Side-chain swaps in a nanobody against an ester cyclase

The target, an ester cyclase: MDSLATRHFYQRYIDCLNNRSLGDLDQFVSQTVIYNQNQISLKDYQEMLTQNFRDIPDLYFHVDLLLTQENEIACRLNFSCTPVTVFMGIPVHGQKVSFSEHVFYRLAGNKISEVWSLIDKDAIRDQIKGEFLF

The starting nanobody, numbered sequentially rather than by an antibody scheme: QLQLVESGGGLVQAGGSMRLSCAASGSTFSVYGGWHRQAPGKQRELVAAIKNGGIKYDDSVKGRFTISRDNTKNTVYLQMNSLKVEDTAVYYCAREFPDPFERLYWGQGTQVTVSS

Predicted starting complex, target first:
Amino acid sequence: MDSLATRHFYQRYIDCLNNRSLGDLDQFVSQTVIYNQNQISLKDYQEMLTQNFRDIPDLYFHVDLLLTQENEIACRLNFSCTPVTVFMGIPVHGQKVSFSEHVFYRLAGNKISEVWSLIDKDAIRDQIKGEFLF
Amino acid sequence: QLQLVESGGGLVQAGGSMRLSCAASGSTFSVYGGWHRQAPGKQRELVAAIKNGGIKYDDSVKGRFTISRDNTKNTVYLQMNSLKVEDTAVYYCAREFPDPFERLYWGQGTQVTVSS
């Protein structure tokens, strides 16, 4: 898949996530994925996203920066969302949090086969606890 | 849905042994397995944890408790030897799966009671 096709593929994948169409993930994600160096199944990938949407009902994937080559994707995603009940082990009280995800993907057979994801967890924790206010 | 089932708790005499099990269903658990405990009126505290790169124990259980895992059964174990009355608590399994948000999944807890 060339760079332009890879860009369009990723945009369709993000639309799939934002539409909550997790039953369609087999069109974008391989049956086996290496996620942050852990081999997981497509069903594990679907369950991870299902839990993320339960924990963050207004979760929305905003693409800030998208770089693509043949079968390779680097993306900066931005979030401004409201986690519920307990998030990252910390009780929440309706606070809105903002954070970014830096993520790399590799495609095989025109589907996501490997993912490297990184978020600023300390920034999220500081916002939940209110320590950043001053 | 991911579910965690603890088993193996109950009543035991001081100096005795007991093994706790934490089986997970519906997913793999290649990242983290741990046991926490909560005595009445106290905060939940870490007892033992196993993760790629190592094993940790609370100082009060070192040499007496052993954490292990069996990936083929998707299960984490806590072997407890030389039990003391102060080990009496509800023991909770905690598991972490691949996820960017450090999501911990908790079992319902199993009571361990050590009688003198």

All structures and binding outcomes described here were computed, and none was measured.

1. The binder swap Pro100→Thr was predicted to weaken binding. In the starting design, this CDR3 proline rested against target Tyr35 and Ile119, whereas the mutant could not be placed reliably on the target. Threonine adds a hydroxyl and frees the backbone from proline's ring, so both nonpolar contact and loop shape may have suffered. The starting design remained the incumbent, the best so far.

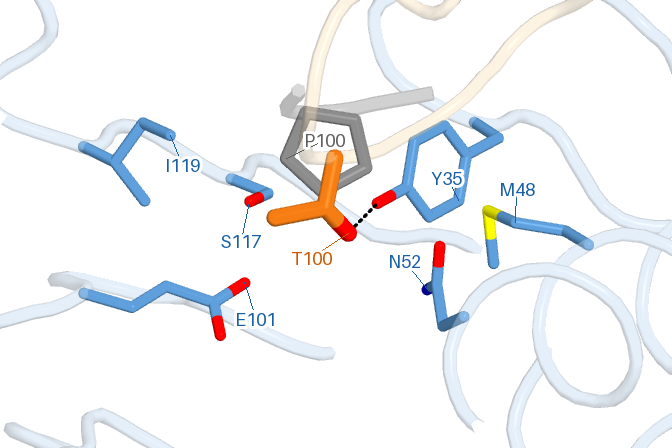
Pro100→Thr is shown near target Tyr35, Ser117 and Ile119, with the old side chain gray, the new one orange and target residues blue. Throughout, dashed lines are the polar contacts of just the one model drawn; the text follows the consensus of the predictions, so the two can differ.

2. Ser30→Arg, in CDR1, was predicted to strengthen binding. The serine had made no lasting contact, and the arginine only grazed target Asn38. However, the binder shifted: its Phe97 gained contact with target Gln51, while its Pro98 met target Tyr35 and formed a backbone hydrogen bond to target Asn36. The benefit may therefore have come indirectly, through a better seated CDR3. This mutant became the incumbent.

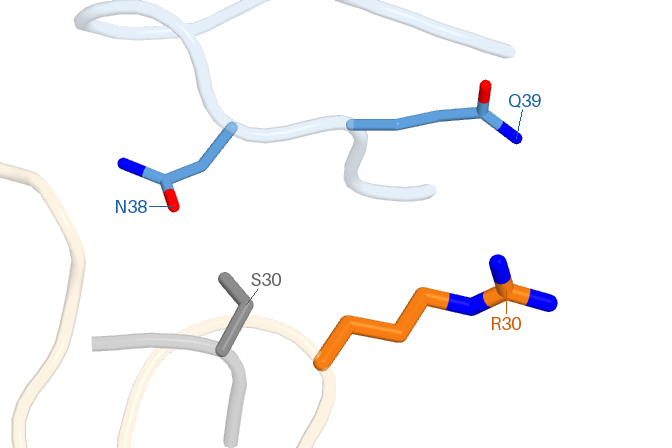
Ser30→Arg is shown beside target Asn38 and Gln39.

3. Glu102→Leu, in CDR3, was predicted to be severely damaging. The glutamate had touched target Met88 and Lys121 and formed salt bridges with target Lys121 and Arg125. Leucine might suit a neighboring methionine, but it cannot pair with positive charges, which may explain why no convincing complex emerged. The swap was dropped.

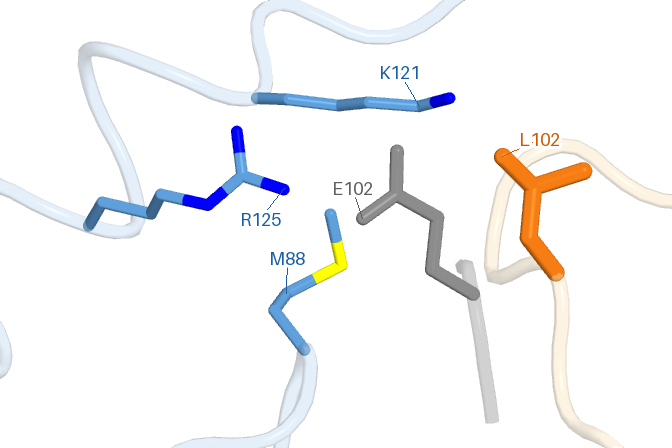
Glu102→Leu appears with target Met88, Lys121 and Arg125.

4. The CDR3 mutant Asp99→Leu was predicted to bind far more weakly than the incumbent. The aspartate had lain against target Tyr35 and Met48 while hydrogen bonding to target Asn52. Leucine has a similar branched outline but no side-chain oxygen to accept that bond, suggesting that shape alone was insufficient here. The mutant had no dependable placement and was set aside.

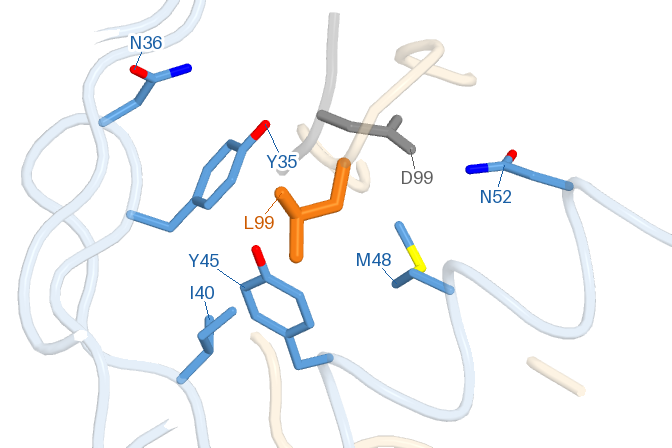
Asp99→Leu is drawn among target residues including Tyr35, Met48 and Asn52.

5. Arg95→His/Phe97→Arg, both in CDR3, was predicted to weaken binding greatly. Binder Arg95 had no regular partner on the target, but binder Phe97 had covered target Glu47, Met48 and Gln51. Although an arginine could in principle pair with that glutamate, no reliable bound arrangement appeared. Loss of the aromatic face was a plausible cause, though its effect could not be separated from that of the histidine. Neither swap was kept.

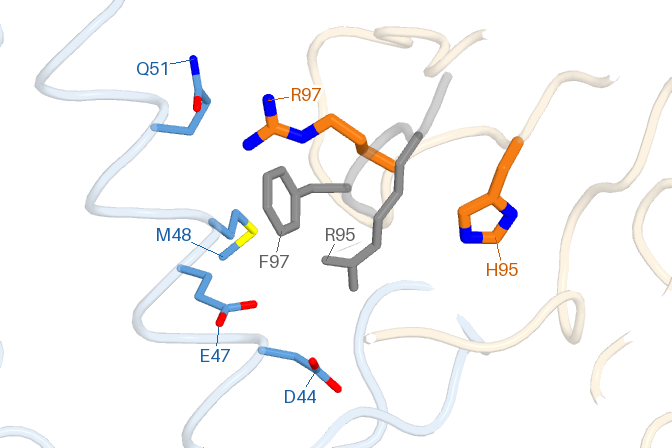
Arg95→His/Phe97→Arg is shown with target Asp44, Glu47, Met48 and Gln51.

6. With Asp99→Phe, the binder was predicted to bind much more weakly. A phenyl ring might seem a good partner for target Tyr35 and Met48, but it needs more room than aspartate and gives up the hydrogen bond to target Asn52. Either cost could have left the mutant without a well-defined position on the target. The incumbent stood.

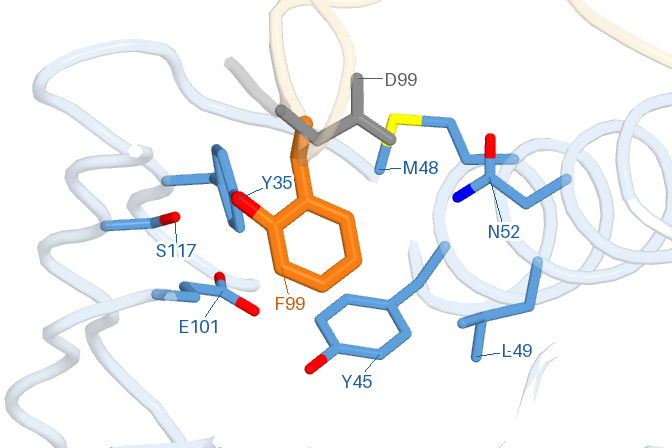
Target Tyr35, Met48, Leu49 and Asn52 are among the residues drawn around Asp99→Phe.

7. Asp99→Ile was predicted to be highly damaging. Aspartate's contacts with target Tyr35, Met48 and Asn52 gave way to an uncertain complex, and the swap was discarded. Isoleucine, leucine and phenylalanine differ in shape, so their shared outcome pointed toward what they all lacked, the charged, hydrogen-bonding carboxylate.

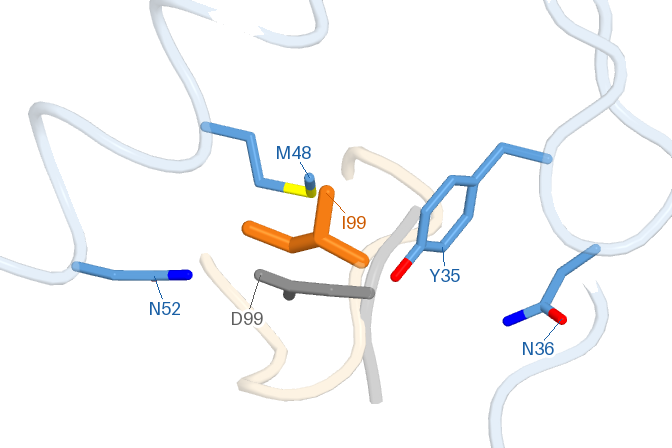
Asp99→Ile appears beside target Tyr35, Asn36, Met48 and Asn52.

8. Asp99→Asn/Pro100→Arg was predicted to bind more weakly. The asparagine kept the hydrogen bond to target Asn52 but lost the packing against target Tyr35 and Met48. The proline had lain along target Ser117, Leu118 and Ile119; the arginine kept Ile119, reached target Phe61, hydrogen bonded to Asn52 and formed a salt bridge with target Glu101. As the binder moved, its Phe29 met target Asn38, Gln39 and Ile40, but its Phe97 left target Gln51, and its Pro98 lost target Met48 and the backbone bond to target Asn36. The new interactions apparently did not repay the disturbance to CDR3, and the incumbent stayed.

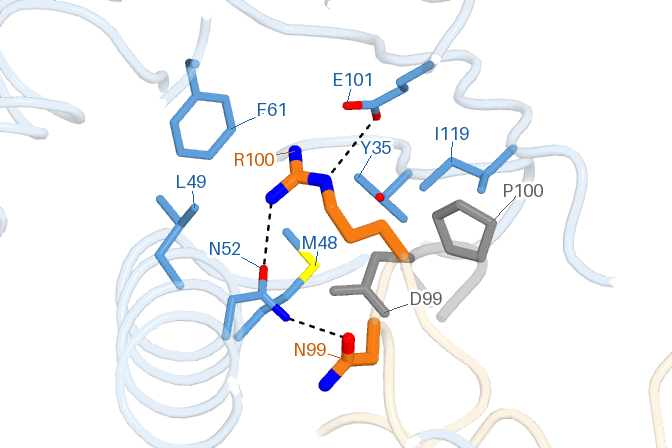
Asp99→Asn/Pro100→Arg is shown with target residues including Asn52, Phe61, Glu101 and Ile119.

9. Gly54→Glu/Arg103→Gly, in CDR2 and CDR3 respectively, was predicted to be advantageous. The arginine had contacted target Gln51, hydrogen bonded to target Asn52 and formed a salt bridge with target Asp55. The glycine merely brushed Gln51 and Asp55, and the new glutamate scarcely reached target Phe134. The binder resettled, gaining backbone hydrogen bonds from its Leu2 to target Asp44 and from its Thr28 to target Asn38. Binder Tyr32 also met target Phe134, while binder Phe101 left target Ile119. The new seating may have outweighed the lost salt bridge, but neither swap could be credited alone. Both joined Arg30 in the new incumbent.

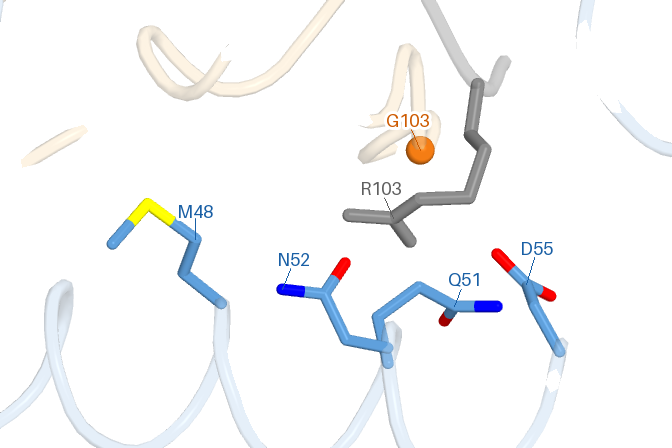
Arg103→Gly is drawn with target Met48, Gln51, Asn52 and Asp55.

10. Pro98→Val, in CDR3, was predicted to weaken binding sharply. Valine preserved proline's contacts with target Tyr35 and Asn38 and the backbone bond to target Asn36, but no longer reached target Ile40 or Met48. Binder Leu2 also lost its packing against target Ile40 and Asp44, and binder Phe97 lost target Glu47. New contacts from binder Leu46, Glu54 and Lys56 to target Leu133 or Phe134 seemingly could not compensate. The proline ring probably helped both to fill this site and to position its neighbors, and it was retained.

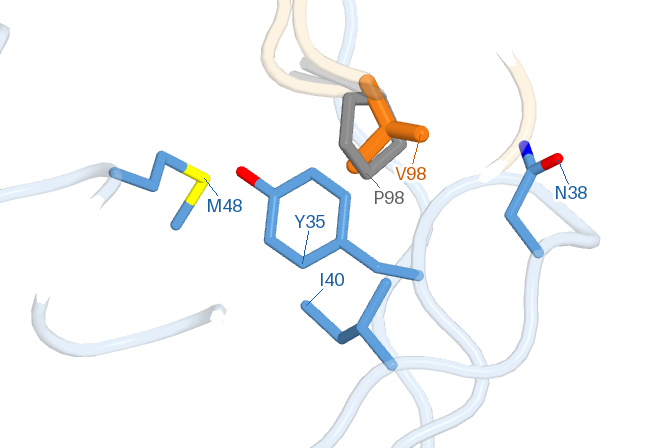
Pro98→Val appears with target Tyr35, Asn38, Ile40 and Met48.

11. The CDR1 pair Ser27→Asp/Tyr32→Phe was predicted to be damaging. The serine had lightly touched target Asn38 and the tyrosine had leaned on target Phe134, but neither replacement held a steady contact. The backbone hydrogen bond from binder Thr28 to target Asn38 also disappeared. The added charge, the missing tyrosine hydroxyl or both may have loosened this loop's hold. The pair was not carried forward.

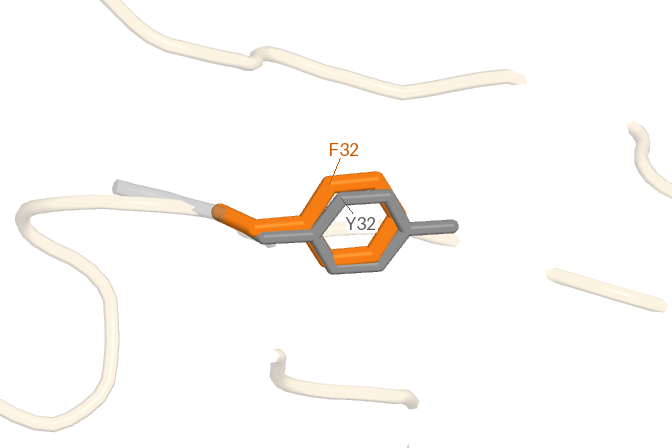
Tyr32→Phe is shown with the old binder laid onto the new pose and no target residue near enough to draw.

12. Asp99→Phe/Glu102→Met was predicted to bind far more weakly. It removed the CDR3 carboxylates that had hydrogen bonded to target Asn52 and paired with target Lys121 and Arg125, and the resulting complex was too uncertain to interpret. Phenylalanine at binder position 99 had already been very costly alone on an earlier incumbent, so this mutant said little about the methionine. Both swaps were rejected.

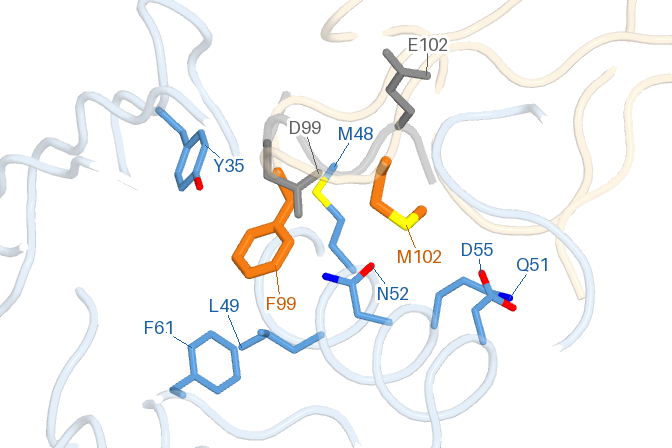
Asp99→Phe/Glu102→Met is drawn among target residues including Tyr35, Met48, Asn52 and Asp55.

13. On its own, Asp99→Asn was predicted to weaken binding greatly. Asparagine is nearly the size of aspartate and can hydrogen bond, yet the mutant found no dependable fit against target Tyr35, Met48 and Asn52. Polarity alone thus seemed insufficient. The negative charge, or the presence of acceptor oxygens on both branches, may have mattered to the site or to the loop's shape. Aspartate stayed.

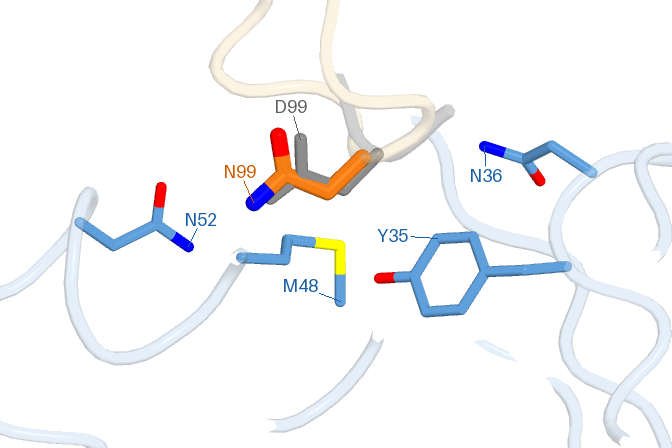
Asp99→Asn is shown beside target Tyr35, Asn36, Met48 and Asn52.

14. Glu102→Val was predicted to be very damaging. The glutamate had still touched target Met88 and bridged to target Lys121 and Arg125, whereas the valine mutant could not be positioned with confidence. Short, uncharged valine fared like leucine before it, supporting the inference that this basic patch favored an acidic partner. The incumbent was unchanged.

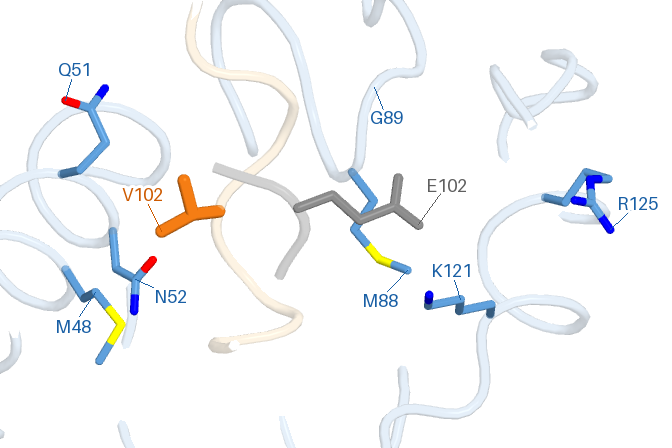
Target Met88, Lys121 and Arg125 are among the residues shown with Glu102→Val.

15. The single mutant Pro100→Arg was predicted to bind much more weakly. Proline's fit along the target strand at Ser117, Leu118 and Ile119 was replaced by no clear binding mode, so the salt bridge to target Glu101 seen in mutant 8 could not be assumed here. Taken with the threonine result, this suggested a preference for a compact, rigid, nonpolar residue. Proline was kept.

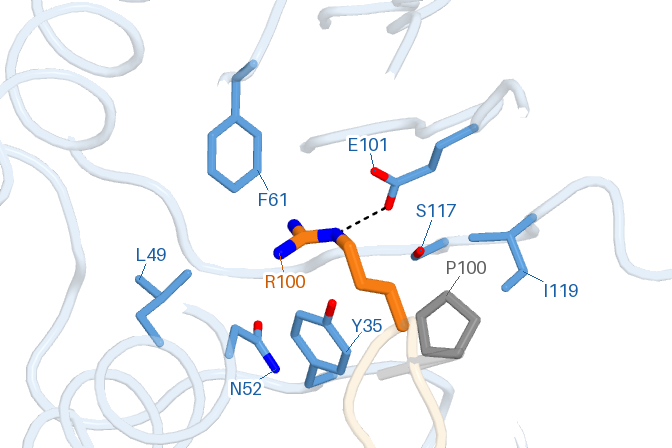
Pro100→Arg appears among target residues including Phe61, Glu101, Ser117 and Ile119.

16. With Glu96→Gln, in CDR3, the binder was predicted to bind more tightly. Neither side chain made lasting contact with the target, so local contacts did not explain the result. Elsewhere, binder Leu46 and Lys56 gained target Leu133, and binder Glu54 settled against target Phe134. These additions may have helped, although mutant 10 had gained them too and fared badly while losing other contacts. Gln96 was carried into the new incumbent.

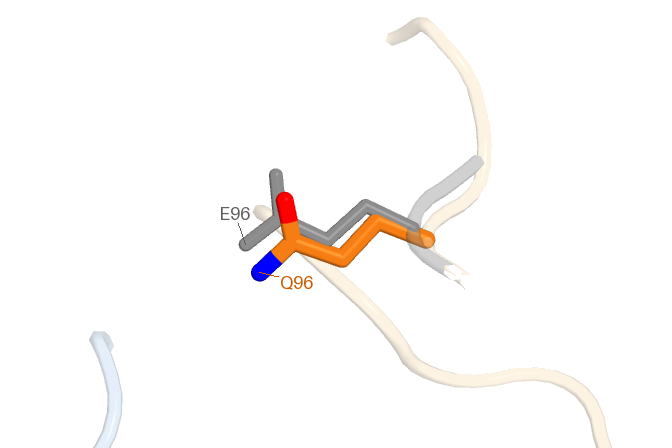
Glu96→Gln is shown with no target residue close enough to be drawn.

17. Phe97→Pro was predicted to weaken binding severely. The phenyl ring had spanned Glu47, Met48 and Gln51 on a target helix, and no trustworthy complex was obtained with proline. Proline offers much less surface, removes the backbone NH and restricts the chain, so lost packing and a distorted loop were both possible causes. The swap was not adopted.

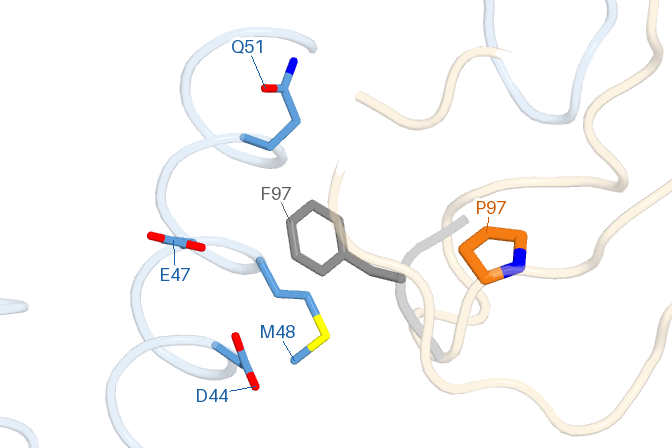
Phe97→Pro is drawn with target Asp44, Glu47, Met48 and Gln51.

18. Phe97→Ile/Phe101→Val, both in CDR3, was predicted to be highly damaging. Binder Phe97 had covered target Glu47, Met48 and Gln51, while binder Phe101 had nestled among target Asn52, Ile56, Leu59, Phe79 and Phe99. The replacements were still hydrophobic, yet the mutant's placement was unresolved. Size or aromatic shape probably mattered at one or both sites, though the paired swaps could not show which. The incumbent held.

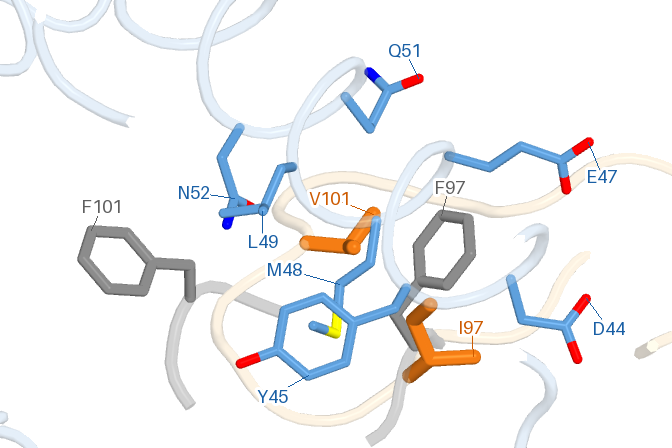
Phe97→Ile/Phe101→Val is laid onto the earlier design's pose, near target residues including Glu47, Met48, Gln51 and Asn52.

The best design overall was mutant 16, carrying Ser30→Arg/Gly54→Glu/Glu96→Gln/Arg103→Gly. It was predicted to bind far more tightly than the starting nanobody, with moderate confidence in the modelled interface.

Its sequence: QLQLVESGGGLVQAGGSMRLSCAASGSTFRVYGGWHRQAPGKQRELVAAIKNGEIKYDDSVKGRFTISRDNTKNTVYLQMNSLKVEDTAVYYCARQFPDPFEGLYWGQGTQVTVSS

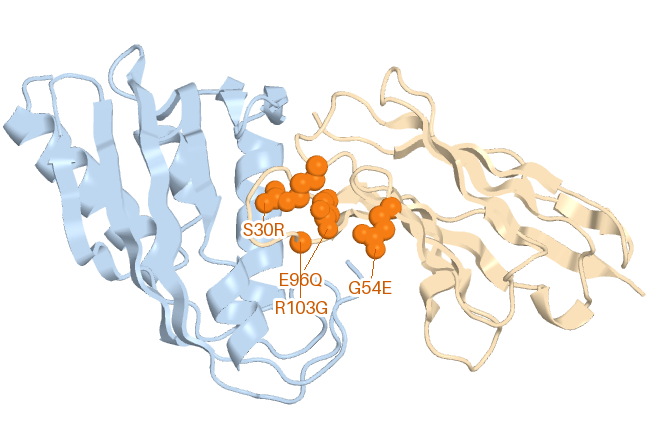
The whole final complex is shown with the target pale blue, the binder pale orange and the side chains that differ from the start as orange spheres.

Against this target, the predictions favored an intact CDR3 core from binder position 97 to 102. That meant a broad aromatic side chain at 97 against the target helix around Met48, and proline at 98 against target Tyr35 and Ile40, with its backbone bonded to target Asn36. Aspartate was preferred at 99, hydrogen bonded to target Asn52, and proline at 100, along target Ser117 to Ile119. Phenylalanine at 101 occupied a largely hydrophobic site, although it was never changed alone. Glutamate was favored at 102 opposite target Lys121, the salt bridge that persisted in the final model.

The predicted gains came from swaps outside that core, at residues that afterwards made little or only peripheral contact. They were accompanied by closer seating of CDR3 or a wider footprint, with binder Leu2 against target Ile40 and Asp44, and binder Tyr32, Leu46 and CDR2 around target Leu133 and Phe134. The predictions disfavored replacing the core's acids with hydrophobic residues, exchanging its prolines, shrinking its aromatic rings, or even turning its aspartate into an amide. They also went against the paired CDR1 swaps at 27 and 32. A salt bridge alone was a poor guide, since one mutant gained one and fell behind while another lost one and advanced: the predictions favored preserving the fit of the core loop and adjusting the residues around it.